# Tuning a helical minibinder against a Kribbella SH3 domain-containing protein

The surface this binder covers, on an SH3 domain-containing protein from Kribbella, is a patch of strands and loops studded with histidine and aromatic side chains, together with a helix near the target's N-terminus. The binder is a helical protein of 93 residues.

Target sequence: MSRLVNIGRVVAGTALAASSLAVINVSSAHAIDCSQSFPDNSPNSVLIAKPDSAYHTGPGAACAVKDHRSGQANILCYKFNEFGHRWFYARDLSTPNLTGWIWEGNTEGIAGVQPRRCGA

Starting binder: QSRKERIMAEMRRLLELIAKLQVKMDKAGGNAPTYLKNDFEEAMDEFLDVLKELEPEDFEELVEMIIKVFKERGVSDEFIEEFLKVVREEANA

Folding the sequences together gives this model.
């Protein structure tokens, strides 16, 4: 995994101009479909999520976060998003159950059988 | 929609997210929950990979967008300067 870039935080000066908050209508033009689901084609595949890892509605960091979970989850399938990041469609069996997309970088590894590509 | 337009749109969505997370972490004053830091690192890593897809002639448009989005969301000038430093370094890699 590439090391994450850590941008340090420095106590800010007073350079902010006063500006009105505006509601920004962002057109739906991003490359990643944030509303994807797939059937389980990877029985006996599991991942170990790092502590407090985000599960998203789709395979991208900008897709909405459904919840944060830790530990073992069943992998249903995987895909690479348009920008080359591997994402797992996975089901965490904690209460309440959660199915969503978790970035490979938020996992400590895969156990059991290797997962198959979504839609395969 | 052109390839450039898709790349810029994805970067804009990621910049909006990064700004939101940074402002929340600033409010937390050093006590930010782990998930905020993890989500920030996730968003930043994806942003830098999307940046690799951008053509050099479009870089100044990106700089303008970063400044606009971050200022509109209340991100400090100091963070904006550091963020742009990282982005310039990655674009020249």
């Amino acid at each position: 995994m590439s090391r994450l870039v850590n941008i340090g935080r420095v106590v800010a000066g007073t350079a902010l101009a006063a500006s009105s908050l505006a509601v920004i209508n962002v057109s739906s033009a991003h490359a990643i479909d944030c509303s994807q689901s797939f059937p389980d084609n990877s029985p006996n595949s599991v991942l170990i999520a790092k502590p407090d890892s985000a599960y998203h509605t789709g395979p991208g960091a900008a897709c909405a976060v459904k919840d944060h979970r830790s530990g073992q989850a069943n992998i249903l399938c995987y895909k690479f998003n348009e920008f080359g990041h591997r994402w797992f469609y996975a089901r965490d069996l904690s209460t309440p159950n959660l199915t969503g997309w978790i970035w490979e970088g938020n996992t400590e590894g895969i156990a059991g059988v290797q997962p198959r590509r979504c839609g395969a | 929609q052109s390839r450039k337009e898709r790349i810029m749109a994805e970067m804009r969505r990621l910049l909006e997210l990064i700004a939101k997370l940074q402002v929340k972490m600033d409010k937390a004053g050093g006590n930010a929950p782990t998930y905020l830091k993890n989500d920030f690192e996730e968003a930043m890593d994806e942003f830098l990979d999307v940046l690799k897809e951008l053509e050099p002639e479009d870089f100044e448009e990106l700089v303008e967008m970063i400044i606009k989005v971050f200022k509109e969301r209340g991100v400090s000038d100091e963070f904006i300067e550091e963020f742009l430093k990282v982005v310039r370094e990655e674009a020249n890699a």

At the start, the binder's helix 2 runs across target His68, His56, Trp103, His85 and Phe83. Helix 1 reaches target Ala29 and His30, among others, and helix 4 rests on target Ile7. All structures and binding outcomes here are computed, not measured. Each design is made from the running best and compared with it.

## p.Glu53Gln

What happens when an acid on helix 2 becomes an amide? Predicted binding is improved, and this design becomes the running best. Binder Glu53 lies against target Phe83, and in a shifted pose Gln53 keeps that contact while adding a hydrogen bond to its backbone. An amide can donate a hydrogen bond where a carboxylate cannot, which may explain the gain.

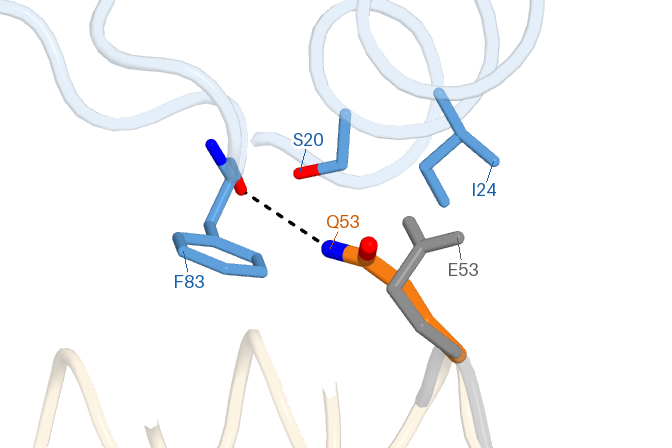
The p.Glu53Gln change, with the old side chain gray, the new one orange, and target Ser20, Ile24 and Phe83 blue. Only one of the repeated predictions is pictured each time, with dashes for its possible hydrogen bonds; some don't hold up in repeat predictions, and the text doesn't count them.

## p.Asp26Glu + p.Tyr35His

Do a longer acid on helix 1 and a smaller ring on helix 2 matter? Predicted binding is unchanged, so neither is kept. Binder position 26 has no steady partner either way, and His35 sits against target Asp52 and His68 as tyrosine does. The pose shifts, bringing binder Arg6 against target Glu82.

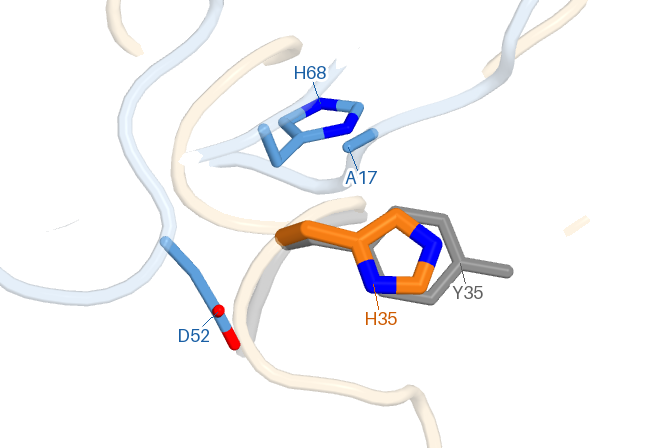
The p.Tyr35His change beside target Ala17, Asp52 and His68.

## p.Asp26Glu

What does the longer acid do alone? The modelled interaction stays about the same, and the running best stands. Although the pose shifts, neither side chain holds on to the target.

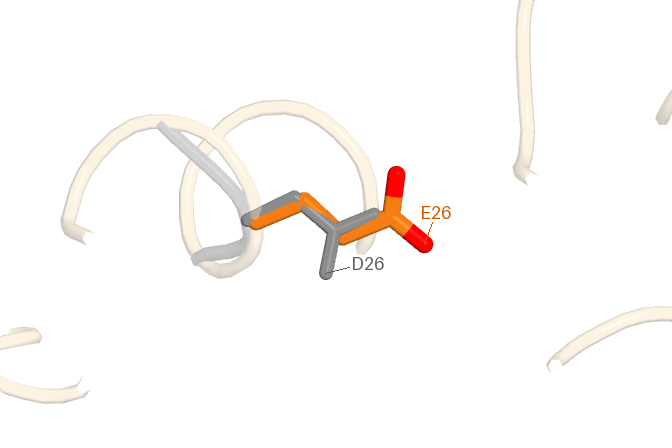
The p.Asp26Glu change, with no target residue near enough to draw.

## p.Thr34Ile + p.Asn38Met + p.Glu41Met

How does a more hydrophobic stretch of helix 2 fare? Predicted binding is sharply reduced. In the running best, binder Asn38 hydrogen-bonds to the backbone of target Pro51 and Asp52, Thr34 grazes those residues, and Glu41 has no steady partner. The new design cannot be placed reliably. Methionine cannot reproduce the asparagine's bonds, a plausible cause, though the three changes are not separated.

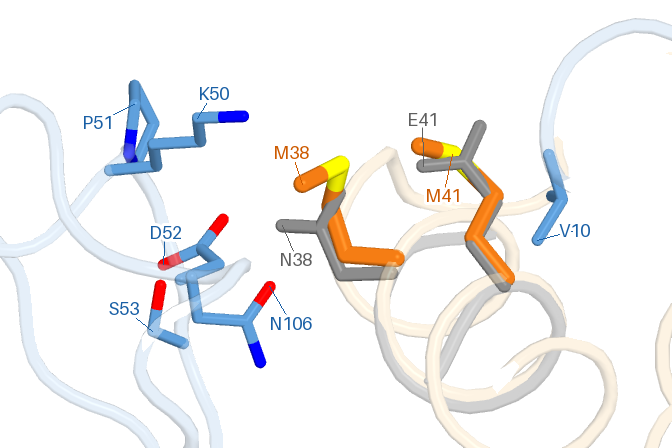
The p.Asn38Met + p.Glu41Met changes overlaid on the earlier pose, near target Val10, Pro51, Asp52 and Asn106.

## p.Gln1Asn + p.Thr34Ile + p.Asn38His

What if position 38 takes histidine, alongside Ile34 and a shorter first residue? The modelled interaction gets much weaker, again with no trustworthy pose. Binder Gln1 has no steady contact to lose. Histidine may fit the target backbone less well than asparagine, but this design shares p.Thr34Ile with the previous one, so that change is also a suspect.

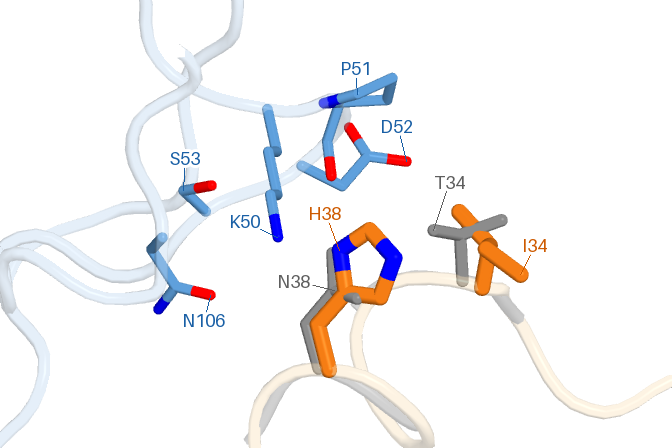
The p.Thr34Ile + p.Asn38His changes overlaid on the earlier pose, near target Lys50, Pro51, Asp52 and Ser53.

## p.Glu78Thr

What follows from trading an acid on helix 4 for threonine? Predicted binding is unchanged, and the change is not kept. Binder Glu78 forms a salt bridge with target Arg3, whereas the short, neutral Thr78 makes no lasting contact. That bridge seems to contribute little, as is common for charge pairs that compete with water.

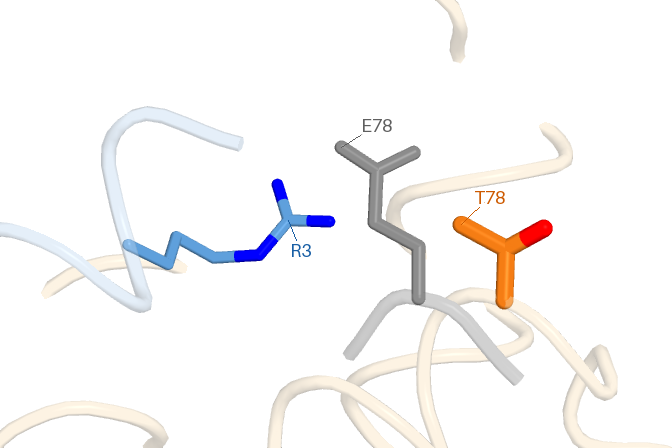
The p.Glu78Thr change beside target Arg3.

## p.Gln1Phe

Does an aromatic ring at the binder's N-terminus make a difference? The modelled interaction holds level, so Gln1 stays. Unlike glutamine, Phe1 settles on target Ser28 and Ala29, but the shifted pose loses the hydrogen bond from binder Glu46 to target Asn81. The two effects may cancel, or both may be small.

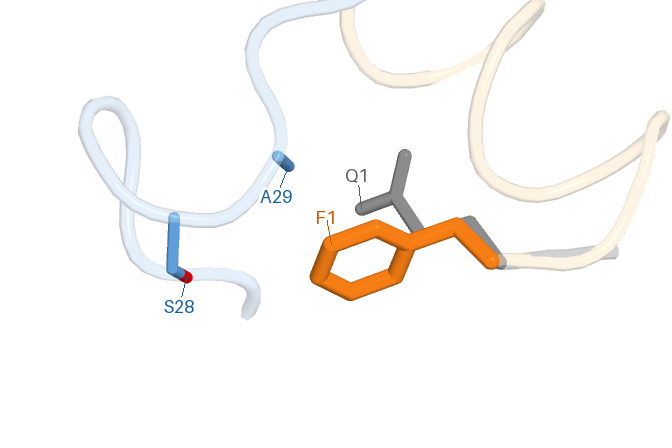
The p.Gln1Phe change beside target Ser28 and Ala29.

## p.Gln53Val + p.Glu78Gln

How do valine on helix 2 and an amide on helix 4 combine? Predicted binding is about the same, and neither is carried forward. Binder Val53 leaves target Phe83 for Leu21, while Gln78 gives up the salt bridge to target Arg3. The new hydrophobic contact may make up for the lost backbone hydrogen bond.

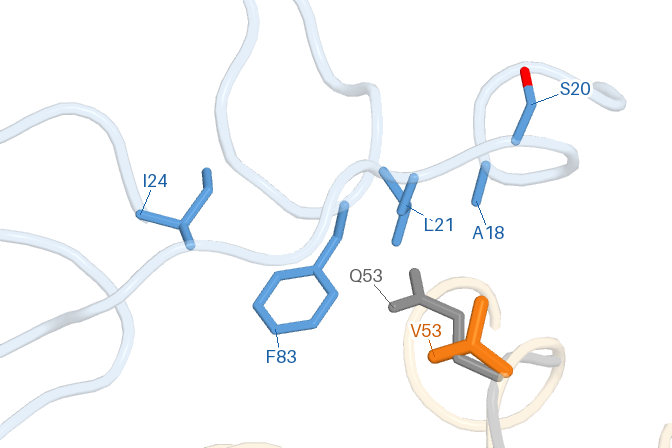
The p.Gln53Val change among target Ala18, Ser20, Leu21, Ile24 and Phe83.

## p.Ile7Phe

What does a bulkier side chain do on helix 1? It greatly reduces predicted binding. Binder Ile7 only brushes target Phe83, whereas Phe7 leans on target Ala29. Binder Glu46 gains contact with target Phe83 but loses its bond to Asn81. Binder Gln53 loses its backbone bond too, and Asp39 stops packing against target His68. The ring appears to push helix 2 out of alignment.

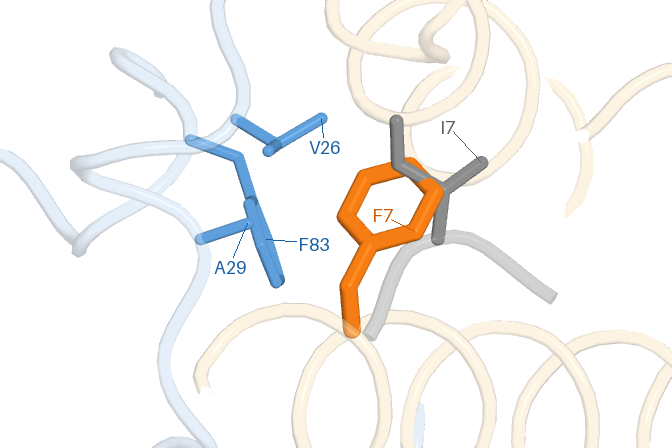
The p.Ile7Phe change near target Val26, Ala29 and Phe83.

## p.Glu42Arg

What comes of reversing a charge in the middle of helix 2? The modelled interaction gets far weaker. Binder Glu42 hydrogen-bonds to target His56 and Asn106 while nestling against Ala61, Trp87 and Trp103. Arg42 finds no steady partner, and the binder adopts a different pose. A long, positive hydrogen-bond donor is probably a poor match for a site that accommodates a carboxylate.

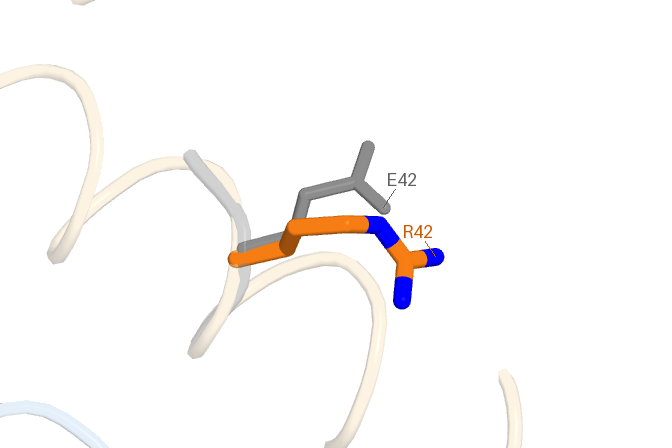
The p.Glu42Arg change, with no target residue close enough to show.

## p.Glu42Ser + p.Asp49Leu + p.Glu78Gln

What if three acids become neutral? Predicted binding is strongly reduced. Binder Ser42 still reaches target Asn106 and Trp103, but not His56, Ala61 or Trp87. Binder Leu49 touches target His85 without the aspartate's hydrogen bond, and Gln78 loses the bridge to target Arg3. Since earlier designs tolerate losing that bridge, positions 42 and 49 are the likelier causes.

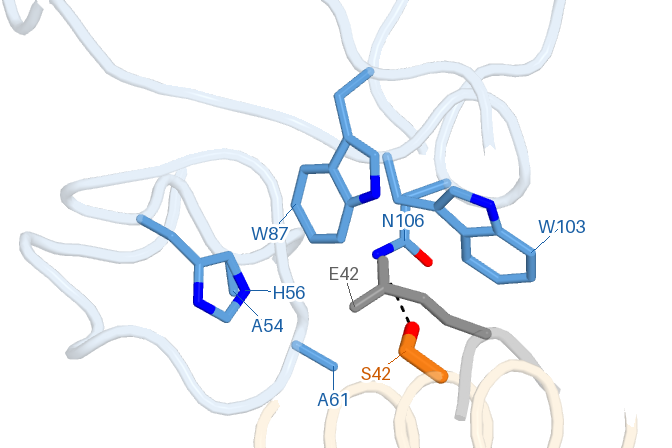
The p.Glu42Ser change among target His56, Ala61, Trp87, Trp103 and Asn106.

## p.Ala43Phe + p.Met44Ile

How does helix 2 respond to two reshaped hydrophobic neighbors? The modelled interaction becomes much weaker, and no dependable pose emerges. In the running best, binder Ala43 skims target Ala61, and Met44 lies on target Val10. Phenylalanine may be too large, or branched isoleucine may fit less well than flexible methionine.

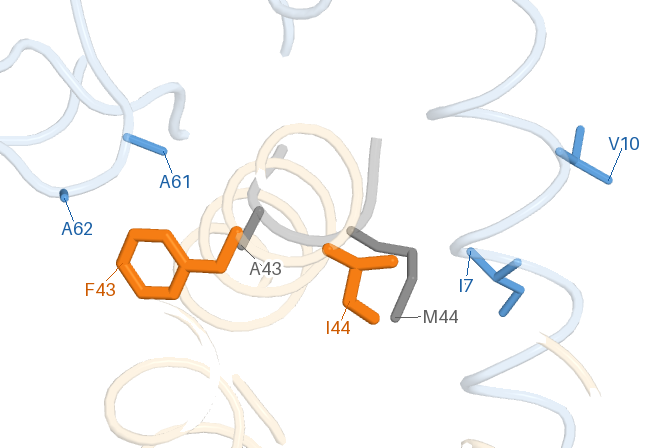
The p.Ala43Phe + p.Met44Ile changes near target Ile7, Val10, Ala61 and Ala62.

## p.Glu10Met

What happens when an acid on helix 1 turns nonpolar? Predicted binding is reduced by a wide margin. Binder Glu10 and Met10 both rest on target Phe83. As with p.Ile7Phe, however, the pose shifts, binder Glu46 meets that ring, and Gln53 loses its backbone hydrogen bond. These differences do not fully explain so large a drop.

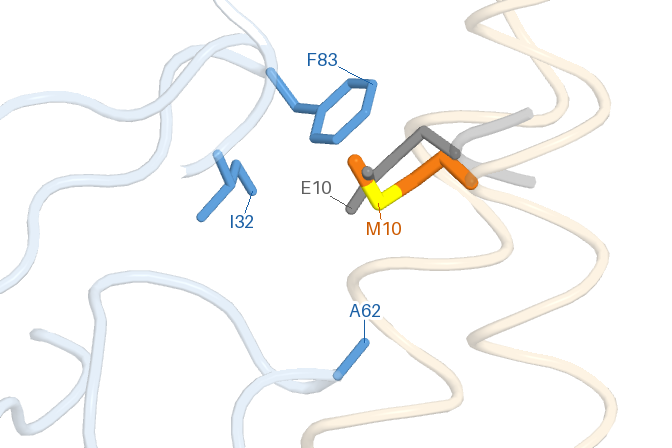
The p.Glu10Met change near target Ile32, Ala62 and Phe83.

## p.Gln53Ile

How does isoleucine compare with glutamine at position 53? The modelled interaction gets weaker. Binder Ile53 stays against target Phe83, but its side chain cannot hydrogen-bond to the backbone. It also lacks valine's contact with target Leu21, so perhaps nothing offsets the loss.

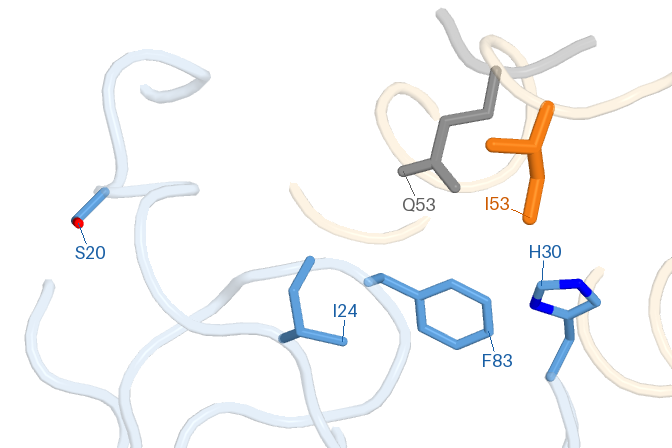
The p.Gln53Ile change near target Ser20, Ile24, His30 and Phe83.

## p.Tyr35Pro + p.Asp39Thr + p.Met44Phe

What do proline, threonine and phenylalanine do together on helix 2? Predicted binding is heavily reduced, leaving the binder's placement uncertain. All three replace interface residues: binder Tyr35 lies on target Asp52 and His68, Asp39 hydrogen-bonds to that histidine, and Met44 meets target Val10. Proline can also distort a helix, but no single change can be blamed.

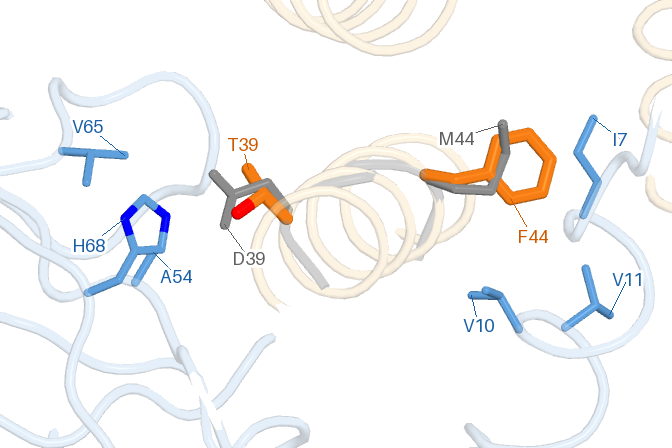
The p.Asp39Thr + p.Met44Phe changes overlaid on the earlier pose, near target Ile7, Val10, Val65 and His68.

## p.Tyr35His + p.Glu41Lys

What if histidine at position 35 comes with a charge reversal on the same helix? Predicted binding is improved, and both changes join the running best. In a different pose, binder His35 stays against target His68 and makes a backbone hydrogen bond with Asp52, where tyrosine only packs. Neither Glu41 nor Lys41 has a steady target contact. Still, His35 brings no gain when paired with p.Asp26Glu, so the lysine may contribute, perhaps through longer-range electrostatics.

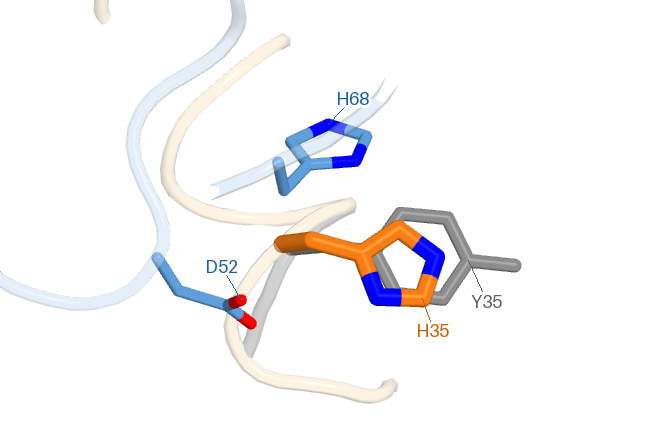
The p.Tyr35His change beside target Asp52 and His68.

## p.Asp26Lys + p.Glu72Gln

What is the effect of replacing acids on helices 1 and 3? The modelled interaction gets weaker. In the running best's new pose, binder Asp26 lies against target Val11 and Ala12, whereas Lys26 meets Thr14. Binder Gln72 loses the glutamate's faint contact with target Ala18 and Leu21. The cost may arise elsewhere, as the shift breaks the hydrogen bonds from binder His35 and Glu46 to target Asp52 and His85, respectively, and parts binder Met44 from target Leu4.

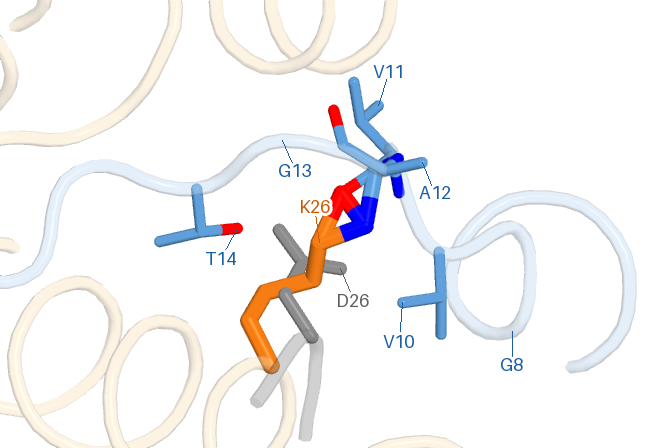
The p.Asp26Lys change near target Val11, Ala12, Gly13 and Thr14.

## p.Gln1Met + p.Asp26Glu + p.Glu46Ile

How do a terminal methionine, a longer acid and an isoleucine on helix 2 fare together? Predicted binding is greatly improved, and all three are kept. Binder Glu46 touches target Ala61 and hydrogen-bonds to His85, whereas Ile46 tucks against target Trp87 and Trp103. Binder Met1 only grazes target His30, and Glu26 gives up the aspartate's contacts. The shift also costs binder Leu14 its contacts with target Ala61 and Ala62, and Asp49 its packing on target His85. Covering tryptophan rings with a hydrophobic side chain is the likeliest source of the gain, though p.Glu46Ile is never tested alone.

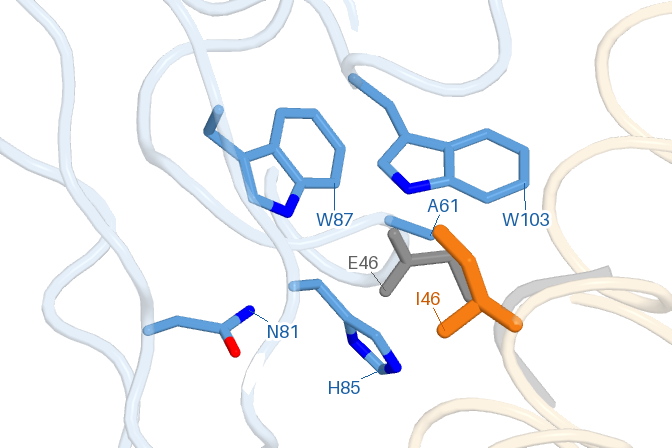
The p.Glu46Ile change among target Ala61, Asn81, His85, Trp87 and Trp103.

## p.Gln1Met + p.Asp26Glu + p.Tyr35His + p.Glu41Lys + p.Glu46Ile + p.Glu53Gln

The best design overall carries these six changes. Its predicted binding is greatly improved over the starting binder's, and its interface is modelled with confidence.

Final binder: MSRKERIMAEMRRLLELIAKLQVKMEKAGGNAPTHLKNDFKEAMDIFLDVLKQLEPEDFEELVEMIIKVFKERGVSDEFIEEFLKVVREEANA

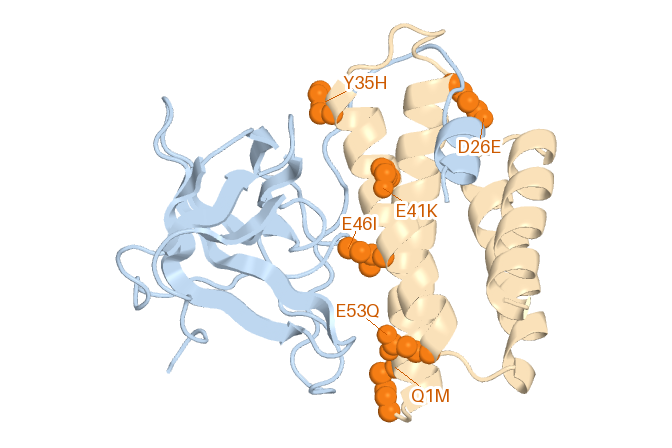
The final complex, with the target pale blue, the binder pale orange, and side chains that differ from the start as orange spheres.

## What this target wants from a binder

The predictions favor an interface carried by helix 2. At its center are glutamate at binder position 42, hydrogen-bonded to target His56 and Asn106, and a hydrophobic side chain such as isoleucine at 46, against target Trp87 and Trp103.

Polar residues flank this center. On one side, binder His35 and Asn38 engage the target's Pro51–Asp52 loop, and Asp39 bonds to target His68. His35 is favored in company with Lys41. On the other side, binder Asp49 bonds to target His85, and Gln53 to the backbone of target Phe83. Glutamine there does better than glutamate or isoleucine, though valine keeps pace in one combination.

Around the edges of the final model, binder Phe40, Met44, Phe79 and Val86 cover target Leu4, Ile7 and Gly8, while binder Arg6 and Glu89 form salt bridges with target Glu82 and Arg3. Binder positions 1 and 78 look tolerant.

The predictions disfavor arginine at binder position 42, phenylalanine at 7 and methionine at 10. With less certainty about the individual culprits, they also disfavor the combinations that replace binder Thr34 and Asn38, remove the acids at 39, 42 or 49, reshape 43 and 44, or pair Lys26 with Gln72. Added hydrophobicity is no general remedy, and appears to pay mainly where it meets the target's tryptophans.